# Reading an Antibody Interface, One Edit at a Time

The target is a DUF4258 domain-containing protein from an unclassified Candidatus Omnitrophota bacterium.

Target sequence: MVLKFEPWGDDPIFEWDEHNQEKIWIHGIRDFEAEECFENKHFVVPHPKAKSQPEKYRDRFIVRGITEGGRKLLVVVQHKAGTTVRVITAWEE

Starting antibody, heavy then light variable domain, each numbered sequentially: VH: EVQLQQSGVELVRAGSSVKMSCKASGYTFTDHDINWVKQRPGQGLEWIGYNTPSDDIITYNEKFKGKTTLTVDKSSNTAYMQLRSLTSEDSAVYFCARPPSEDLGNFLGYWGQGTTLTVSS VL: DIQMTQIPSSLSASLGDRVSISCRASQDLSFLLNWYQQKPDGTIKLLIYFANTLQSGVPSRFSGSGSGTDYSLTISNLEQEDIATYFCQQAYDDSLTFGGGTKLEIK

The predicted pose of the binder on its target:
Amino acid sequence: MVLKFEPWGDDPIFEWDEHNQEKIWIHGIRDFEAEECFENKHFVVPHPKAKSQPEKYRDRFIVRGITEGGRKLLVVVQHKAGTTVRVITAWEE
Amino acid sequence: EVQLQQSGVELVRAGSSVKMSCKASGYTFTDHDINWVKQRPGQGLEWIGYNTPSDDIITYNEKFKGKTTLTVDKSSNTAYMQLRSLTSEDSAVYFCARPPSEDLGNFLGYWGQGTTLTVSS
Amino acid sequence: DIQMTQIPSSLSASLGDRVSISCRASQDLSFLLNWYQQKPDGTIKLLIYFANTLQSGVPSRFSGSGSGTDYSLTISNLEQEDIATYFCQQAYDDSLTFGGGTKLEIK
């Protein structure tokens, strides 16, 4: 179930606004740290609710990765059009 | 501090119904699912279902769909579970539980203390 | 539903021992597996999530391992407070299946 090809490709474009930046900042995580997880060692799995609530979750994924500073993160994302990724939430493991 | 405070012990007759509560505090109630879990005496854990308060969605384990009704009251930050047509098989401890994140509802990070239900004939 | 097989159903060990509990799933969970502790008074807490990440406040003598269909919980240097029943749980889909539990006693 770990994906071999990530839906956003090798070079995702991140969609940030004040809402999702503030949401992860509540957990002490900066936007660049969430992005670093895509550049460093990581893996991606489909969201567990994708089948039961497809309207909300079919395009959502969980990324388990590591920041440049060595923080291990779980990042929930939504694949938008093309290579665009929106971070929904994140927390440190 | 996240807390889930459950209602007290219930002793009820077979054939009747019961409604138990789970009052949430320490977080924004609509941000997280509330799950319910059953544990019969000396047995394991069985997931019943969850409410998603932000969207008013209820997801049931199919086994419990005809037995239970899950509701929430957003004004009091309280989730409710009603069990109907009670039998001895419903005697159990019932837990409410909340995930650590709104998008990881299958991780049960915070648990209530449990409500013990005893169904008498 | 994803079936979860937990072994052993009970075990007895001495203080200071190292014990391991096995959890096997009917399909690949991709590390979406959690471990819970239920104390004798009935209270439940999350110990380990995503197969091997310790929940905040959990002693480092607890560890999780495994991948695919096979996972383990290890408790090193067993202490009196570790008397509990331990459950694994798949977090892979919305069926939230638990293992049958392992009752740990100190002899």

The effect of every sequence change here is inferred from how a structure prediction model judges the interface, so structures and outcomes alike are computed, not measured.

## Heavy CDR-H3 and Light CDR-L1

Trial 1 makes the edit G105A in heavy CDR-H3. Compared with the parent sequence, which at this point is the starting antibody, it is predicted to be harmful, so the parent stays. Heavy G105 sits only marginally near target K49, and the alanine rests against that lysine. Nearby contacts suffer, however: heavy D103 loses its backbone H-bond to target H47 and its contact with V76, and light F50 loses its backbone H-bond to R64. Light F31 gains a contact with R64. A plausible reading is that even one added methyl group disturbs a loop that relies on glycine's small size.

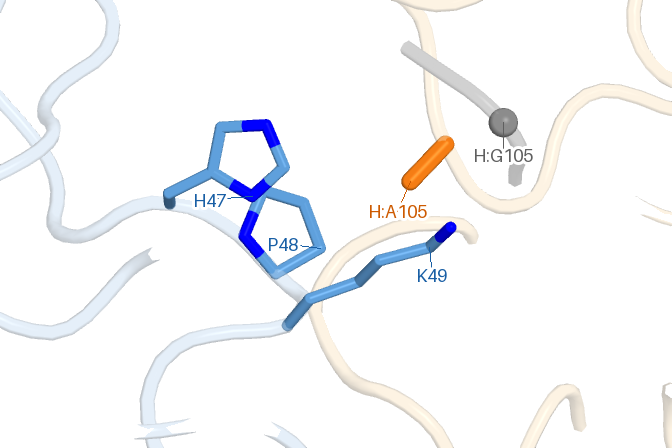
Close-up of heavy G105A with target H47, P48 and K49, showing the old side chain in gray, the new one in orange and the target's residues in blue. Only one of the repeated predictions is pictured each time, with dashes for its possible hydrogen bonds; the description keeps to bonds found in a majority of the models.

Trial 2 turns to light CDR-L1 with the edit F31Y. It is predicted to be harmless, about level with the parent sequence, and is not carried forward. Light F31 lies against target F43, a strand residue, and the tyrosine does the same. The two side chains differ only by a hydroxyl group, so the likely explanation is that the aromatic ring does the work here and the added polar group costs little.

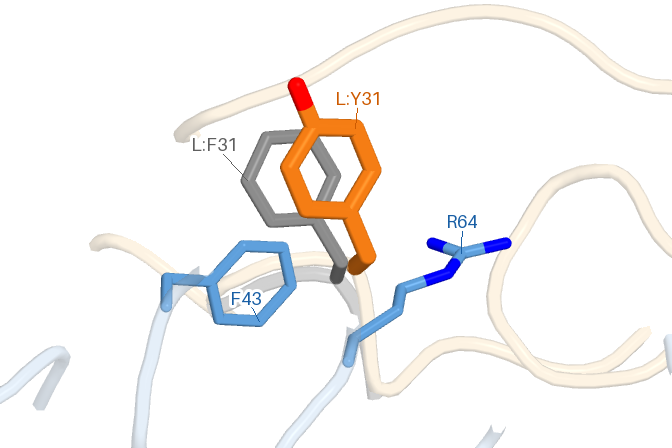
Close-up of light F31Y with target F43 and R64.

## Light CDR-L3

Trial 3 is the edit D94G in light CDR-L3. It is expected to hurt, and the parent sequence is unchanged. In the parent, light D94 lies against target K49 and S52 and also forms an H-bond to S52. Glycine has no side chain to do either, and keeps only a backbone-to-backbone H-bond with P48. Elsewhere, heavy E102 loses its salt bridge with K23, heavy D103 its contact with V76, and light F50 its contact with R64. The loss of the acidic side chain beside a lysine probably contributes, though the wider changes may matter too.

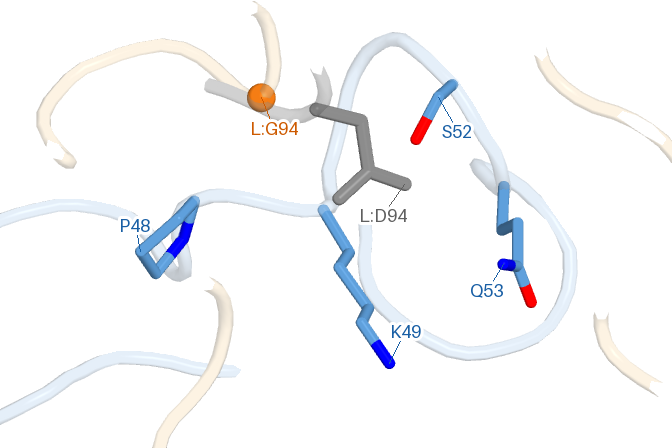
Close-up of light D94G with target P48, K49, S52 and Q53.

Trial 4 places a different residue at the same position: D94K. This edit is predicted to be severely damaging, and the parent sequence stays. The new lysine still touches target S52, but the H-bond to S52 and the contact with K49 are gone. Light K94 and target K49 are both positively charged, so repulsion between them is a reasonable inference.

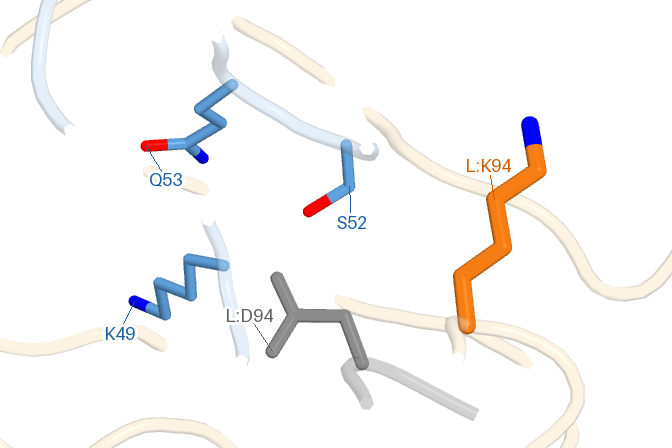
Close-up of light D94K with target K49, S52 and Q53.

## Heavy CDR-H2

Trial 5 is the edit Y50D in heavy CDR-H2. It is predicted to be tolerated, with no real change from the parent sequence, which is kept. Heavy Y50 lies against target K49 and forms an H-bond to Q53. Aspartate gives up both in exchange for a salt bridge with K49. Light D94 also gains a salt bridge with K49, and heavy N106 comes to rest against P48, while heavy E102 loses its salt bridge with K23. One polar interaction seems to stand in for another.

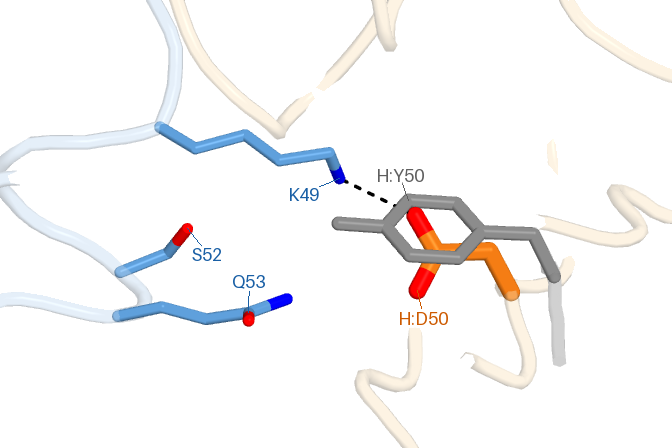
Close-up of heavy Y50D with target K49, S52 and Q53.

Trial 6 moves along the same loop to the edit I57L. The predicted effect is neutral, and the parent sequence remains. Heavy I57 lies against target Q53, whereas the leucine has no steady contact with the target. Heavy E102 exchanges its salt bridge with K23 for a backbone H-bond to H47. Since losing the Q53 contact brings no clear penalty, that contact probably contributes little.

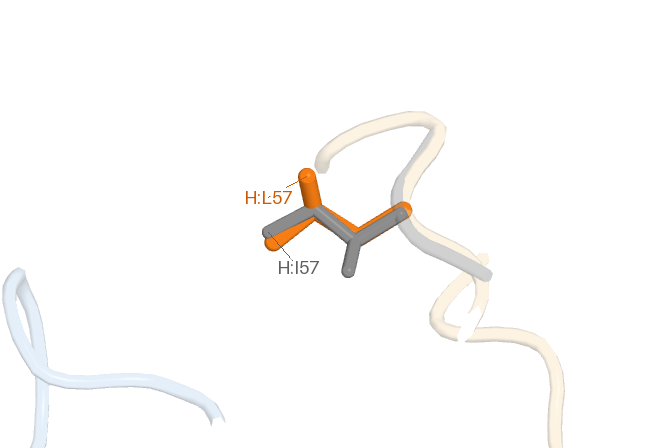
Close-up of heavy I57L, with the old binder laid onto the new pose and no target residue close enough to be drawn.

Trial 7 returns to heavy position 50 with the edit Y50I. It is predicted to bind more weakly than the parent sequence, which stays in place. Isoleucine is only marginally near target K49 and has no H-bond to Q53. Tyrosine and aspartate can each make a polar interaction at this spot, but isoleucine's side chain cannot, and that difference may explain the result.

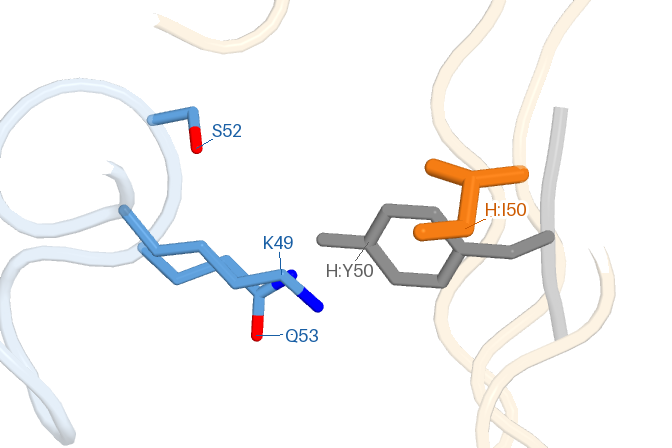
Close-up of heavy Y50I with target K49, S52 and Q53.

Trial 8 is the edit T59P, near the end of CDR-H2. It is predicted to be harmless, and the parent sequence is retained. Both heavy T59 and the proline that replaces it have only a marginal contact with target Q53. With so little at stake in either version, a neutral outcome is unsurprising.

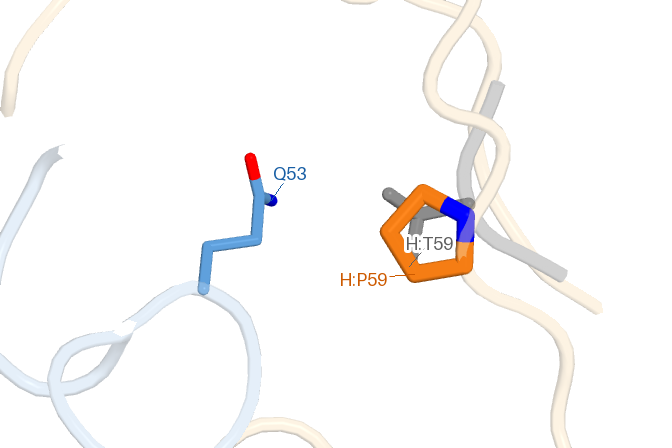
Close-up of heavy T59P with target Q53.

Trial 9 is the edit T52E, also in CDR-H2. It is predicted to be helpful, and T52E is carried forward into a new parent sequence. Heavy T52 is only marginally near target Q53. Glutamate forms salt bridges with K49 and K56, and it both rests against Y57 and forms an H-bond to it. Around it, heavy T59 gains an H-bond to Q53 as heavy Y50 loses one. The likely benefit is that a larger side chain reaches a part of the target that threonine leaves largely untouched.

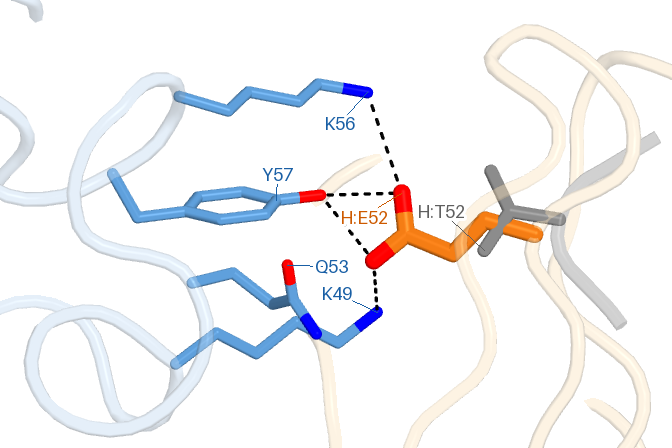
Close-up of heavy T52E with target K49, Q53, K56 and Y57.

## Light CDR-L1, CDR-L2 and CDR-L3

Trial 10 is the edit L29I in light CDR-L1, made on the parent that carries T52E. It is predicted to make no real difference, and that parent stays. Neither light L29 nor the isoleucine has a steady contact with the target. The two are also alike in size and greasiness, so little change is to be expected.

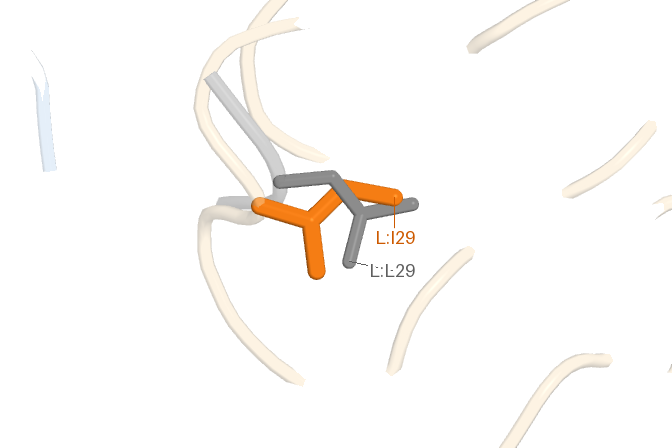
Close-up of light L29I, with no target residue close enough to be drawn.

Trial 11 is the edit F50Y in light CDR-L2. It is expected to hurt badly, and the parent sequence is kept. Light F50 lies against target F43, I62, R64 and L74, and its backbone forms an H-bond to R64. Tyrosine keeps that H-bond and its contacts with I62 and L74, but loses those with F43 and R64. Farther away, heavy E52 loses both interactions with Y57 and gains an H-bond to Q53. Heavy Y50 also gains an H-bond to Q53 as heavy T59 loses one, and heavy L104 comes to lie against V76. The added hydroxyl is probably a poor match for a largely greasy patch.

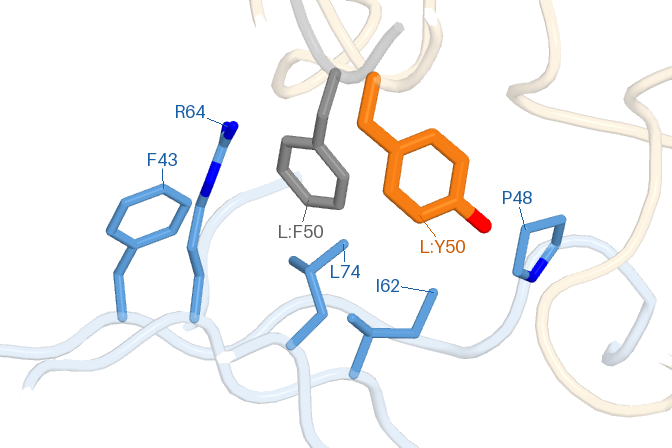
Close-up of light F50Y with target F43, P48, I62, R64 and L74.

Trial 12 comes back to light CDR-L3 with the edit D94E. It is predicted to be damaging, though not on the scale of D94K, and the parent sequence stays. Glutamate keeps the charge of light D94 and all of its listed interactions: contact with target K49 and S52, and the H-bond to S52. These contacts do not explain the loss. The extra length of glutamate may fit less comfortably, but that is only a guess.

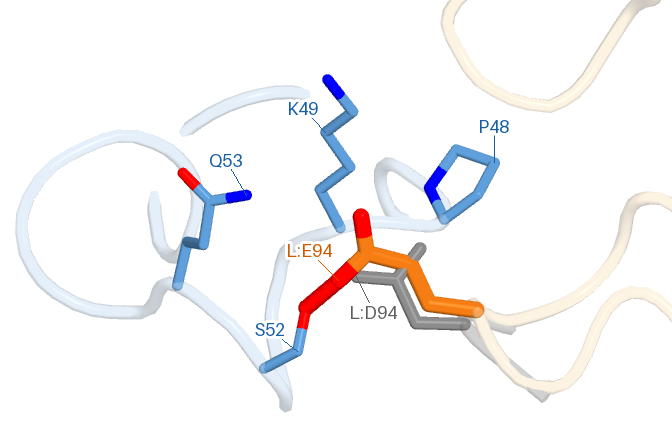
Close-up of light D94E with target P48, K49, S52 and Q53.

## Heavy CDR-H3 and CDR-H2

Trial 13 is the edit S101F in heavy CDR-H3. It is predicted to bind more tightly, and S101F joins T52E in the new parent sequence. Heavy S101 already rests against target W91, a strand residue, and phenylalanine meets the same tryptophan. The partner is unchanged, so the gain plausibly comes from offering W91 a larger, aromatic surface.

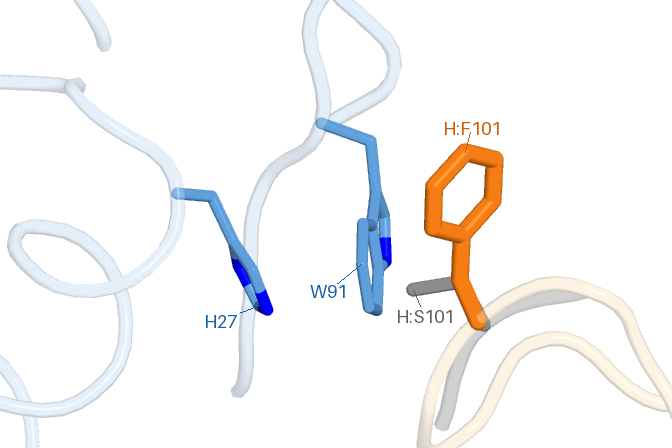
Close-up of heavy S101F with target H27 and W91.

Trial 14 is the edit L104I, a few residues along the same loop. It is predicted to be tolerated, about equal to the parent sequence, which is retained. In this parent, heavy L104 is only marginally near target I62 and L74, while isoleucine rests against I62. Both side chains are greasy and of similar size, which may be why the exchange matters so little.

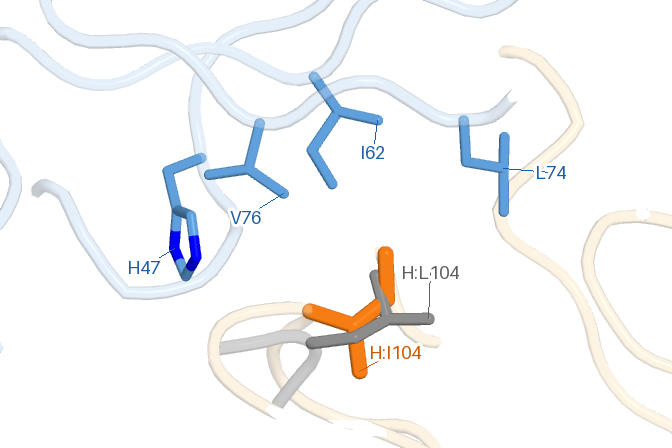
Close-up of heavy L104I with target H47, I62, L74 and V76.

Trial 15 revisits heavy position 52 with the edit E52I. It is predicted to be neutral, and the parent sequence keeps its glutamate. Isoleucine still lies against target Y57, but the salt bridges with K49 and K56 and the H-bond to Y57 disappear. Heavy N106 gains an H-bond to K49 and light D94 a salt bridge with it, while heavy D103 loses its salt bridge with K23. The contact with Y57, common to glutamate and isoleucine, may therefore count for more than the charge alone.

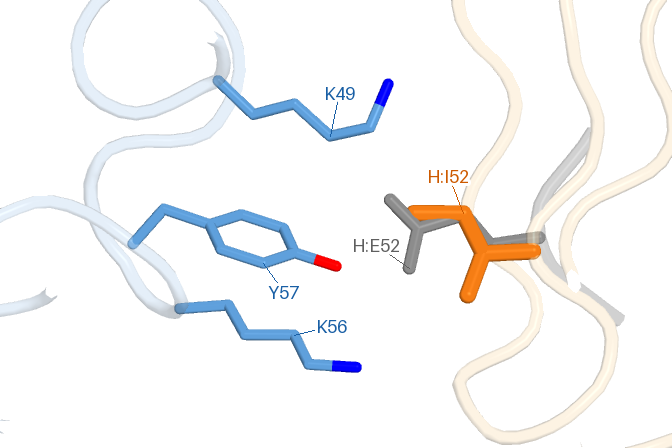
Close-up of heavy E52I with target K49, K56 and Y57.

## The Whole Interface

The best design overall is the parent sequence set in trial 13, which carries heavy T52E and S101F. It is predicted to bind far more tightly than the starting antibody.

Final sequence: VH: EVQLQQSGVELVRAGSSVKMSCKASGYTFTDHDINWVKQRPGQGLEWIGYNEPSDDIITYNEKFKGKTTLTVDKSSNTAYMQLRSLTSEDSAVYFCARPPFEDLGNFLGYWGQGTTLTVSS VL: DIQMTQIPSSLSASLGDRVSISCRASQDLSFLLNWYQQKPDGTIKLLIYFANTLQSGVPSRFSGSGSGTDYSLTISNLEQEDIATYFCQQAYDDSLTFGGGTKLEIK

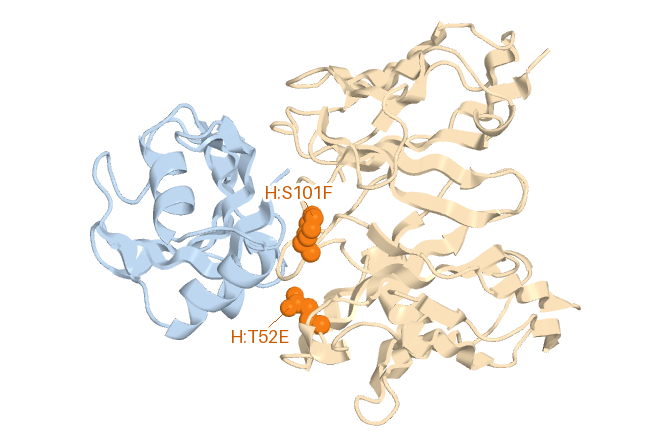
The whole final complex, with the target in pale blue, the binder in pale orange and the side chains that differ from the start as orange spheres.

## What This Target Wants from a Binder

The predictions favor a greasy aromatic residue at light 50, facing the target's F43, I62 and L74. Phenylalanine suits this patch, and tyrosine is best avoided. Light 31 is more forgiving: either aromatic residue tried there meets F43.

Around the target's K49, the predictions favor acidic or polar side chains. Light 94 is the strictest position, where aspartate is preferred to glycine and glutamate, and lysine is the one to avoid most. Heavy 50 accepts tyrosine or aspartate but not isoleucine. Heavy 52 favors a side chain large enough to reach Y57. Glutamate and isoleucine are predicted to do about equally well there, so the charge is optional as far as these trials show.

In CDR-H3, phenylalanine is favored over serine at heavy 101, against W91, and glycine over alanine at heavy 105. Heavy 57, 59 and 104 and light 29 tolerate the single exchanges tried, so they look like less pressing places to seek gains.

Other positions were never varied. Heavy D33, D55 and D103 form salt bridges with target lysines or R60, and light N52 and T53 form H-bonds to R64. Their contacts suggest they are worth keeping, but no trial tests them.